Side-chain replacements in a minibinder against Stage 0 sporulation protein A

The starting design was an 82-residue minibinder that laid two helices and their acidic connecting loop against Stage 0 sporulation protein A from Blautia. All structures and outcomes here come from prediction, not from measurements of binding.

Target sequence, possibly a single domain: MNTVLLMRKFGITTRYQGYFFLPEAIDLAIKQYGNCMKITKDIYPVISRRYGISTKRIERNIRTVIEKAWENNQALMEEIAGEELTTSPSNGQFIDIVTYWLMEKGGDAYLEESIKDQ

Starting binder: QSPADVSHENRLELIEEMEEMIEEMEENGEVGEEAEDEDEMNYAEMVRRFEIFAVQFEKEEREYFRNRRRRRRRRRQQHQQQ

Predicted structure:
């Protein structure tokens, strides 16, 4: 799955600290797809230990990127969620929605089709 | 393609984009500038994060290829029993 390309589709740049954490969080969720997973036990601590960055900072940085993604392209976020959204999703909701979309709703084919556009 | 292969490729792409942004900041004269937004990284933070991610990636890259070599050796040994 090209989760970094997804961030680009939302108009996020590498100047946002969460741009580095959110794709990794989604990749972790994909590895455990089909299992019961909790973001505070299974995602934040893994990233925190890998890079030496507090879980509180990781949470904030991811939240900011998701809010920016909502502001930049609400339509894409609603398409991925499969429903209309009244507010920006939480970190856990976003990761669950995107992981399901990539694994079950053809999101990986959507992203690969975008790569072929040159 | 295995989940490990996909995650490795994503991290490599991230490292490359970090390096490109750092080079752009150097070209644009942003080396000494403060970030405009609390949530954006300035040049010093970008370089620090790049170094952290690059060091971790190198460690994981060595382990990744070591494991692939072990798998290839096992398959070749099984094949040679004919």
């Amino acid at each position: 799955m090209n989760t970094v390309l997804l961030m680009r589709k939302f108009g996020i740049t590498t100047r946002y600290q969460g741009y580095f954490f959110l794709p990794e969080a989604i990749d972790l969720a994909i590895k455990q797809y089909g299992n019961c997973m909790k973001i505070t036990k299974d995602i934040y601590p893994v990233i925190s230990r890998r890079y030496g960055i507090s879980t509180k900072r990781i949470e904030r940085n991811i939240r900011t990127v998701i809010e920016k993604a909502w502001e930049n392209n609400q339509a894409l976020m609603e398409e991925i969620a499969g429903e209309e959204l009244t507010t920006s999703p939480s970190n856990g909701q976003f990761i669950d929605i995107v992981t399901y979309w990539l694994m079950e709703k053809g999101g990986d084919a959507y992203l690969e089709e975008s790569i072929k556009d040159q | 393609q295995s989940p490990a292969d996909v995650s490795h490729e994503n991290r490599l792409e991230l490292i490359e984009e970090m390096e490109e942004m750092i080079e752009e900041m150097e070209e644009n004269g942003e080396v000494g500038e403060e970030a405009e937004d609390e949530d954006e990284m300035n040049y010093a933070e970008m370089v620090r994060r790049f170094e952290i991610f690059a060091v971790q990636f190198e460690k994981e890259e060595r382990e990744y290829f070591r494991n692939r070599r072990r798998r290839r050796r096992r398959r070749r040994q099984q094949h040679q029993q004919q």

Target residues are marked as such throughout, and all others belong to the binder. On the first helix, L14 and M18 rested against target F20, E13 and E17 formed salt bridges with target R8, and M21 and M25 lay along target R15. In the loop, E38 and D39 paired with target R60, and M41 made a backbone-to-backbone hydrogen bond with target R15. The second helix brought R49 to target Q17 and I53, F53 to target F20 and Y51, and E60 to target R50.

The first mutant combined S7P, D37Q and R49D, and was predicted to destabilize the complex. S7 and D37 had only grazed the target, while R49 had hydrogen-bonded to target Q17. No reliable pose emerged. Proline may have disturbed the first helix, or aspartate may have suited the surface near target I53 poorly.

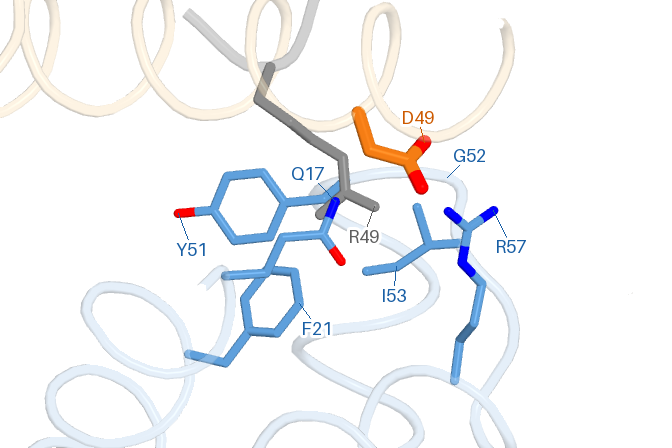
R49D near target Q17, I53 and R57, with the old side chain gray, the new one orange and target residues blue. Only one of the repeated predictions is pictured each time, with dashes for its possible hydrogen bonds; a bond that most other predictions lack is treated as absent in the text.

With N10L and R75G, the predicted effect was negative. N10 had hydrogen-bonded to target T3, D27 and the M1 backbone, which a leucine side chain cannot do, and R75 had no lasting contact. The mutant could not be placed with confidence, so the cause remained uncertain.

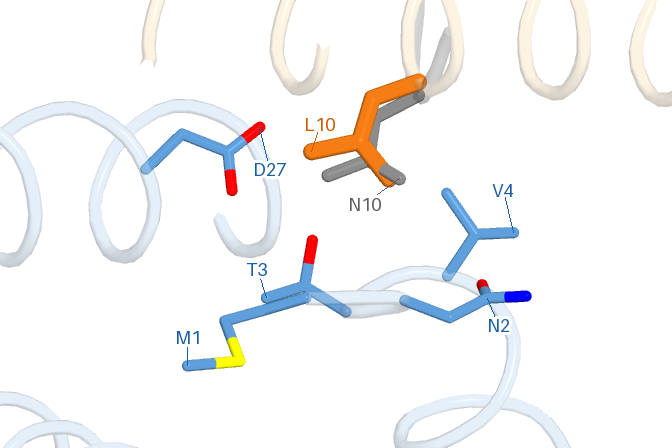
N10L laid onto the earlier pose, near target M1, T3 and D27.

R49Y and F57Y together improved the modelled interface greatly. R49 had held its positive charge close to target R57, whereas Y49 nestled against target F21, Y51 and I53. Trading repulsion for an aromatic ring on a hydrophobic patch was the likely benefit, though it was not isolated from F57Y, where neither ring made steady contact. P3 and V6 also gained packing on target I30, and N10 lost hydrogen bonds. This mutant became the incumbent, the best design so far.

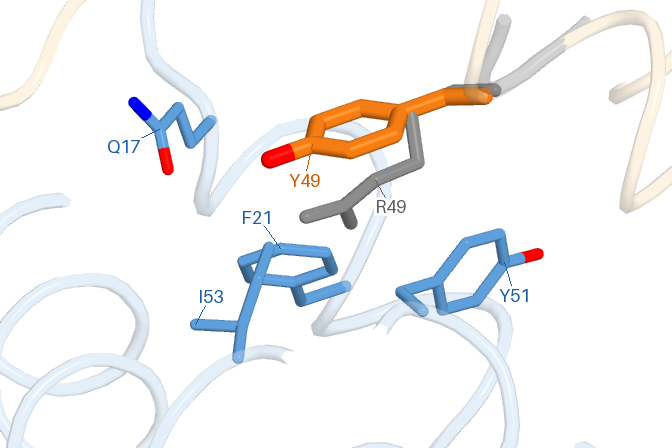
R49Y near target F21, Y51 and I53, with the old binder laid onto the new pose.

Adding N10V, M46Y and Y49F was predicted to stabilize the complex, and all three were kept. In a shifted pose, V10 lay against target N2 instead of bonding to the target T3 backbone. M46 had touched target F20, while Y46 lay along target T14 and R15 and hydrogen-bonded to the threonine. F49 left target Y51 and covered target Q17, F20, F21 and I53, a largely nonpolar site that plausibly needed no hydroxyl. D37 also gained a hydrogen bond to target Y16. No single replacement could be credited.

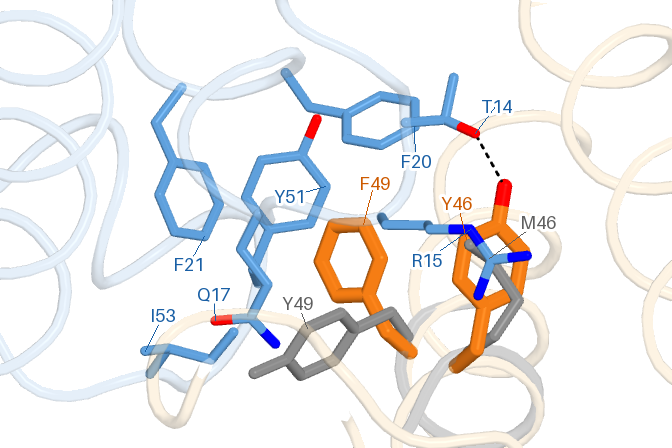
Y49F and M46Y near target T14, R15, F20 and F21, with the old binder laid onto the new pose.

D39G left the modelled interface about the same and was not kept. D39 had paired with target R60 and leaned on target T64, while glycine only brushed the surface. Neighboring acidic loop residues may have made this charge dispensable.

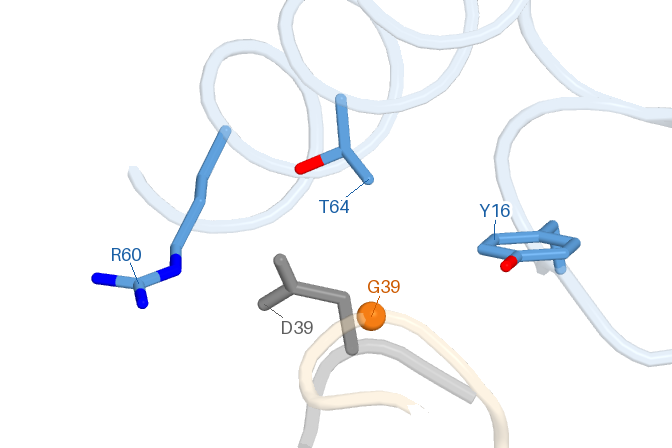
D39G near target Y16, R60 and T64.

E13D with M41K was predicted to destabilize the complex severely, and gave no dependable pose. E13 had paired with target R8, and M41 had lain against target R15 and Q17. The shorter acid may have fallen short of its partner, and lysine would have put a positive charge beside target R15.

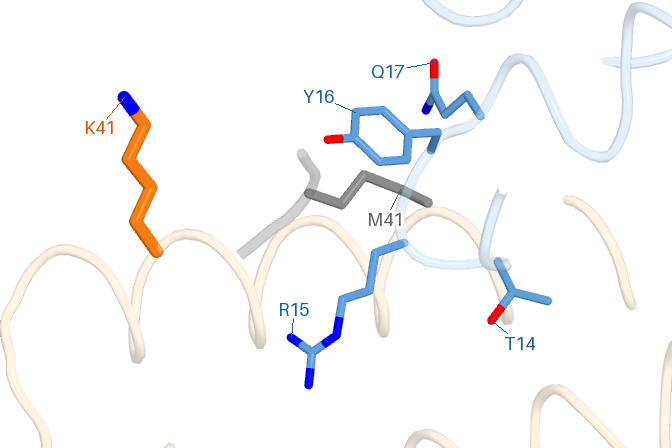
M41K laid onto the earlier pose, near target R15, Y16 and Q17.

The predicted effect of E30K was neutral, so the incumbent stayed. This loop position lost its salt bridge to target R15, and the lysine found no steady partner. E40 paired with that arginine instead, which may have compensated.

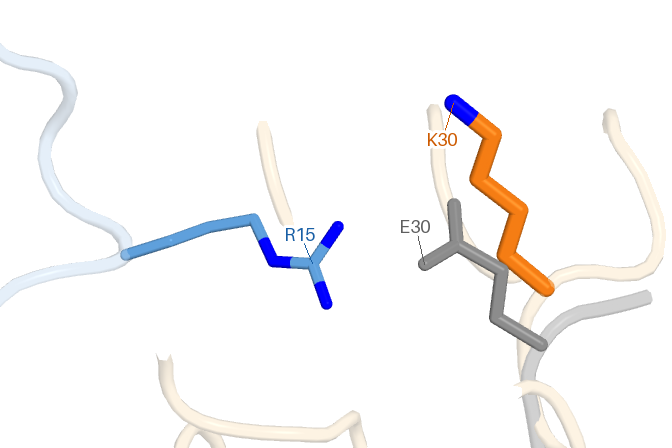
E30K beside target R15.

With D37E, Y46F and E60K, the modelled interface deteriorated sharply. D37 had hydrogen-bonded to target Y16 and paired with target K68, Y46 had bonded to target T14, and E60 had paired with target R50. Lengthening the first, removing the hydroxyl of the second and reversing the charge of the third could each have hurt, but no trustworthy pose was available to show how.

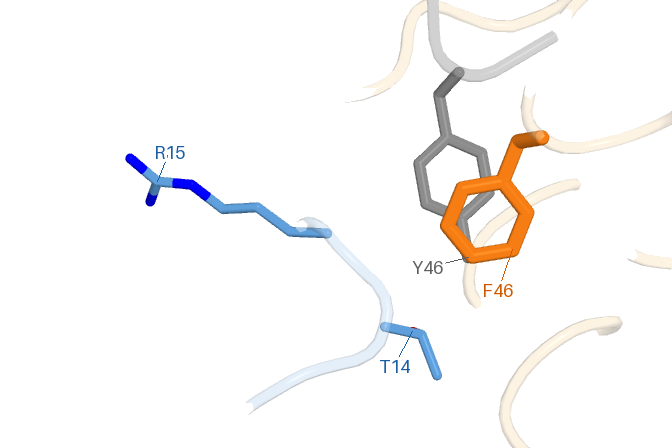
Y46F near target T14 and R15.

M41E alone had a strongly negative predicted effect, and left the binder's placement unresolved. Both charges had now fared badly here, although lysine had not been tested alone. This suggested that methionine's uncharged packing against target R15 and Q17 mattered more than a possible salt bridge, perhaps because it steadied the backbone hydrogen bond.

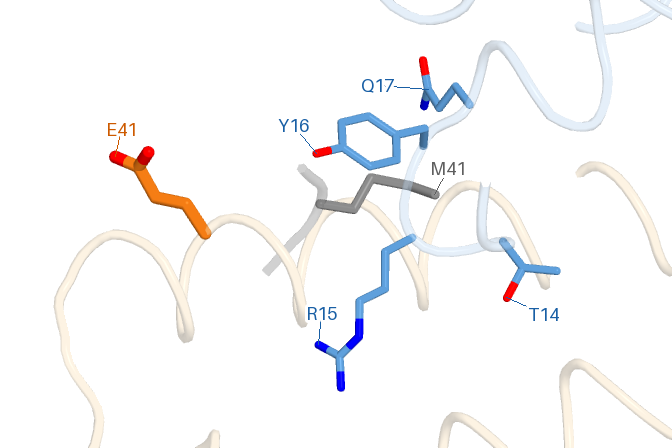
M41E laid onto the earlier pose, near target R15, Y16 and Q17.

E60L was predicted to destabilize the complex. Leucine gave up the salt bridge to target R50 and made no lasting contact of its own, though F49 gained packing on target Y51. As a lone replacement, it pointed to a real contribution from this charge pair.

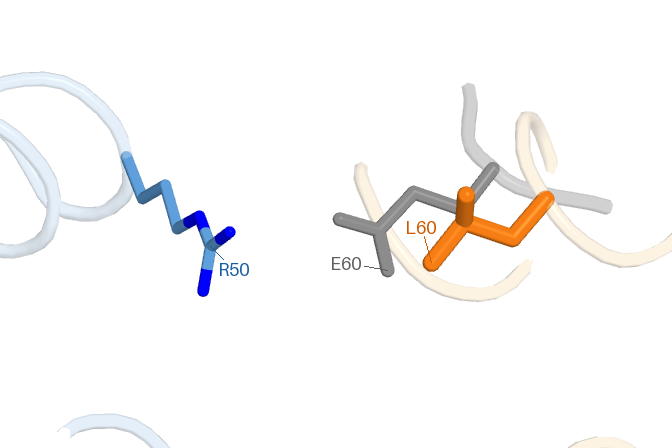
E60L beside target R50.

For D37N, Y46S and E60R, the predicted effect was large and negative. Asparagine removed the charge facing target K68, serine removed the ring lying on target T14 and R15, and arginine replaced the acidic partner of target R50. Without a credible pose, these remained only possible causes.

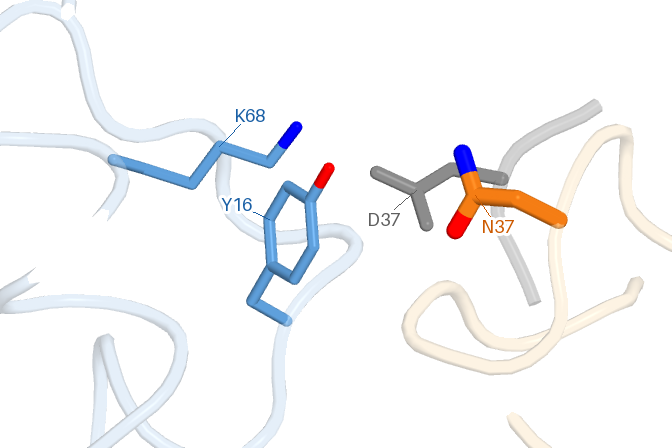
D37N near target Y16 and K68.

The mutant carrying E13D, M25F and E60Y made the modelled interface deteriorate. D13 and Y60 had no steady contacts, so their predecessors' salt bridges to target R8 and R50 were gone. F25 lay on target R15 as methionine had. The lost charge pairs seemed the likelier cause, and D13 illustrated that keeping a charge does not guarantee keeping its reach.

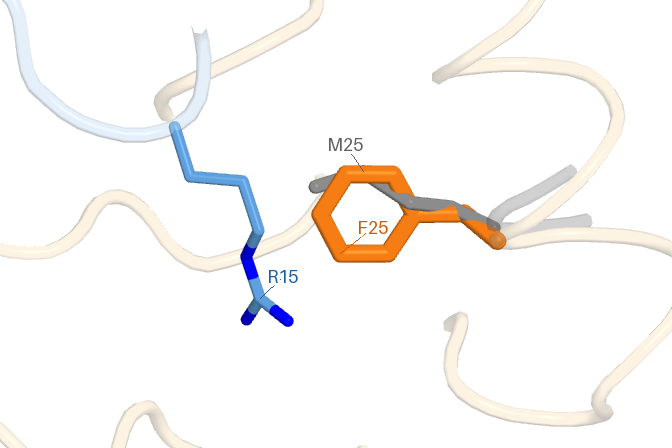
M25F beside target R15.

M25F, F53L and E60R together had a negative predicted effect. F25 still met target R15, and L53 still met target F20 and Y51. R60 found a salt bridge with target E24 but sat close to the like charge of target R50. That reversal was a plausible cost, although M21 and E30 also lost contact with target R15.

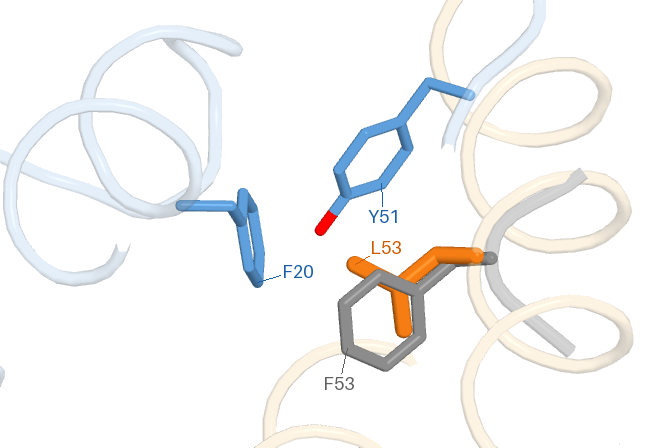
F53L near target F20 and Y51.

F53V was predicted to stabilize the complex, and the mutant became the incumbent. Valine kept contact with target Y51 but gave up target F20. Meanwhile Y57 settled against target R50, and E13 gained a hydrogen bond to target N2. The smaller side chain may have let the helices seat better, even though R11 now lay near the positive charge of target R50.

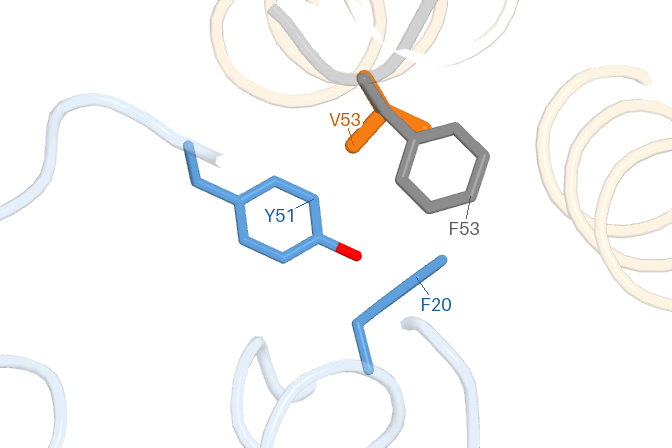
F53V near target F20 and Y51.

With E30Q, I52L and E60R, the modelled interface deteriorated greatly. Q30 lost the salt bridge to target R15, position 52 moved from target Y51 to target I53, and R60 again paired with target E24 while close to target R50. E17 also lost its hydrogen bond to target Y19. Since E30K had been tolerated earlier, the second-helix replacements were the stronger suspects.

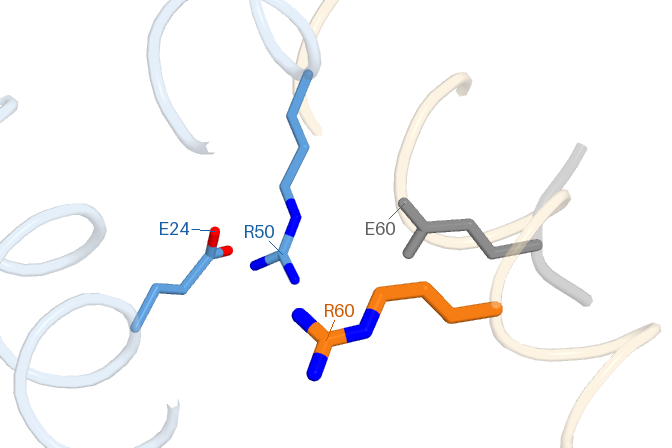
E60R near target E24 and R50.

D39G, repeated on the incumbent containing V53, again had a neutral predicted effect and was not retained. Glycine surrendered a salt bridge to target R60 and a hydrogen bond to target T64, with nothing gained elsewhere. The contacts did not explain this tolerance.

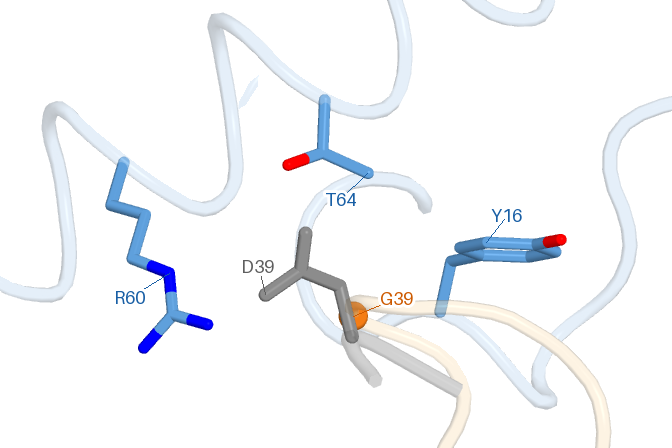
D39G near target Y16, R60 and T64.

For M18Q, the predicted effect was negative. Glutamine still touched target F20, but a polar amide probably suited that ring less well than methionine had. Farther away, Y57 lost its packing on target R50 and a hydrogen bond to target Y51, and E13 lost its bond to target N2.

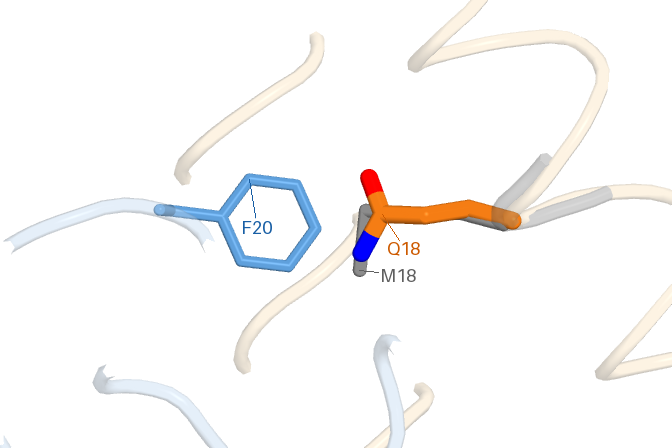
M18Q beside target F20.

E40M made no appreciable difference to the modelled interface and was not adopted. Methionine lay against target R15 and Y16 as glutamate had, suggesting that this loop contact did not depend on the acid group.

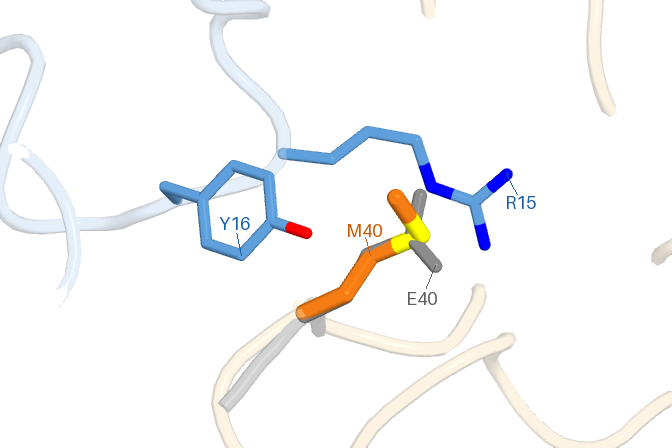
E40M near target R15 and Y16.

E40K was predicted neither to stabilize nor to destabilize the complex, and the incumbent remained. Lysine kept the packing on target R15 and Y16 despite the arginine's like charge. Position 40 thus appeared to accept long side chains of any charge, unlike its neighbor M41.

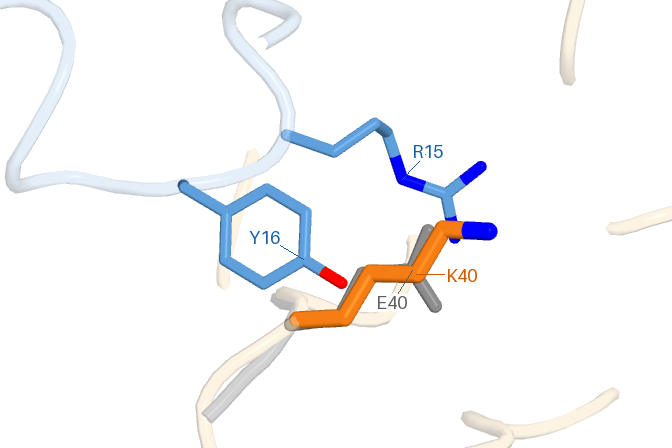
E40K near target R15 and Y16.

The best design overall was the F53V mutant, which differed from the start by N10V, M46Y, R49F, F53V and F57Y. Its interface was modelled with confidence and was predicted to be far better than the original.

Final binder: QSPADVSHEVRLELIEEMEEMIEEMEENGEVGEEAEDEDEMNYAEYVRFFEIVAVQYEKEEREYFRNRRRRRRRRRQQHQQQ

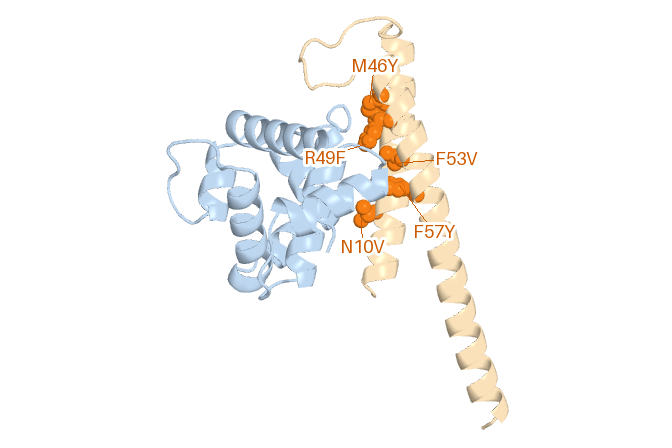
The whole final complex, with the target pale blue, the binder pale orange and side chains that differ from the start as orange spheres.

The predictions favored a binder that covered target F20, F21, Y51 and I53 with nonpolar side chains: an aromatic ring at 49, methionine rather than glutamine at 18, and compact valine rather than phenylalanine at 53. Along target T14 to Q17, they favored methionine at 41 and tyrosine at 46, although the evidence for 46 and 49 came only from combined replacements. Around this core, they favored acids able to reach the target's basic residues, most clearly E60 for target R50 and, less certainly, E13 for target R8 and D37 for target K68. Positions 30, 39 and 40 tolerated the single replacements tried. The changes to avoid, on these predictions, were a charge at 41, a polar amide at 18, loss of the acid at 60 and probably a shorter acid at 13.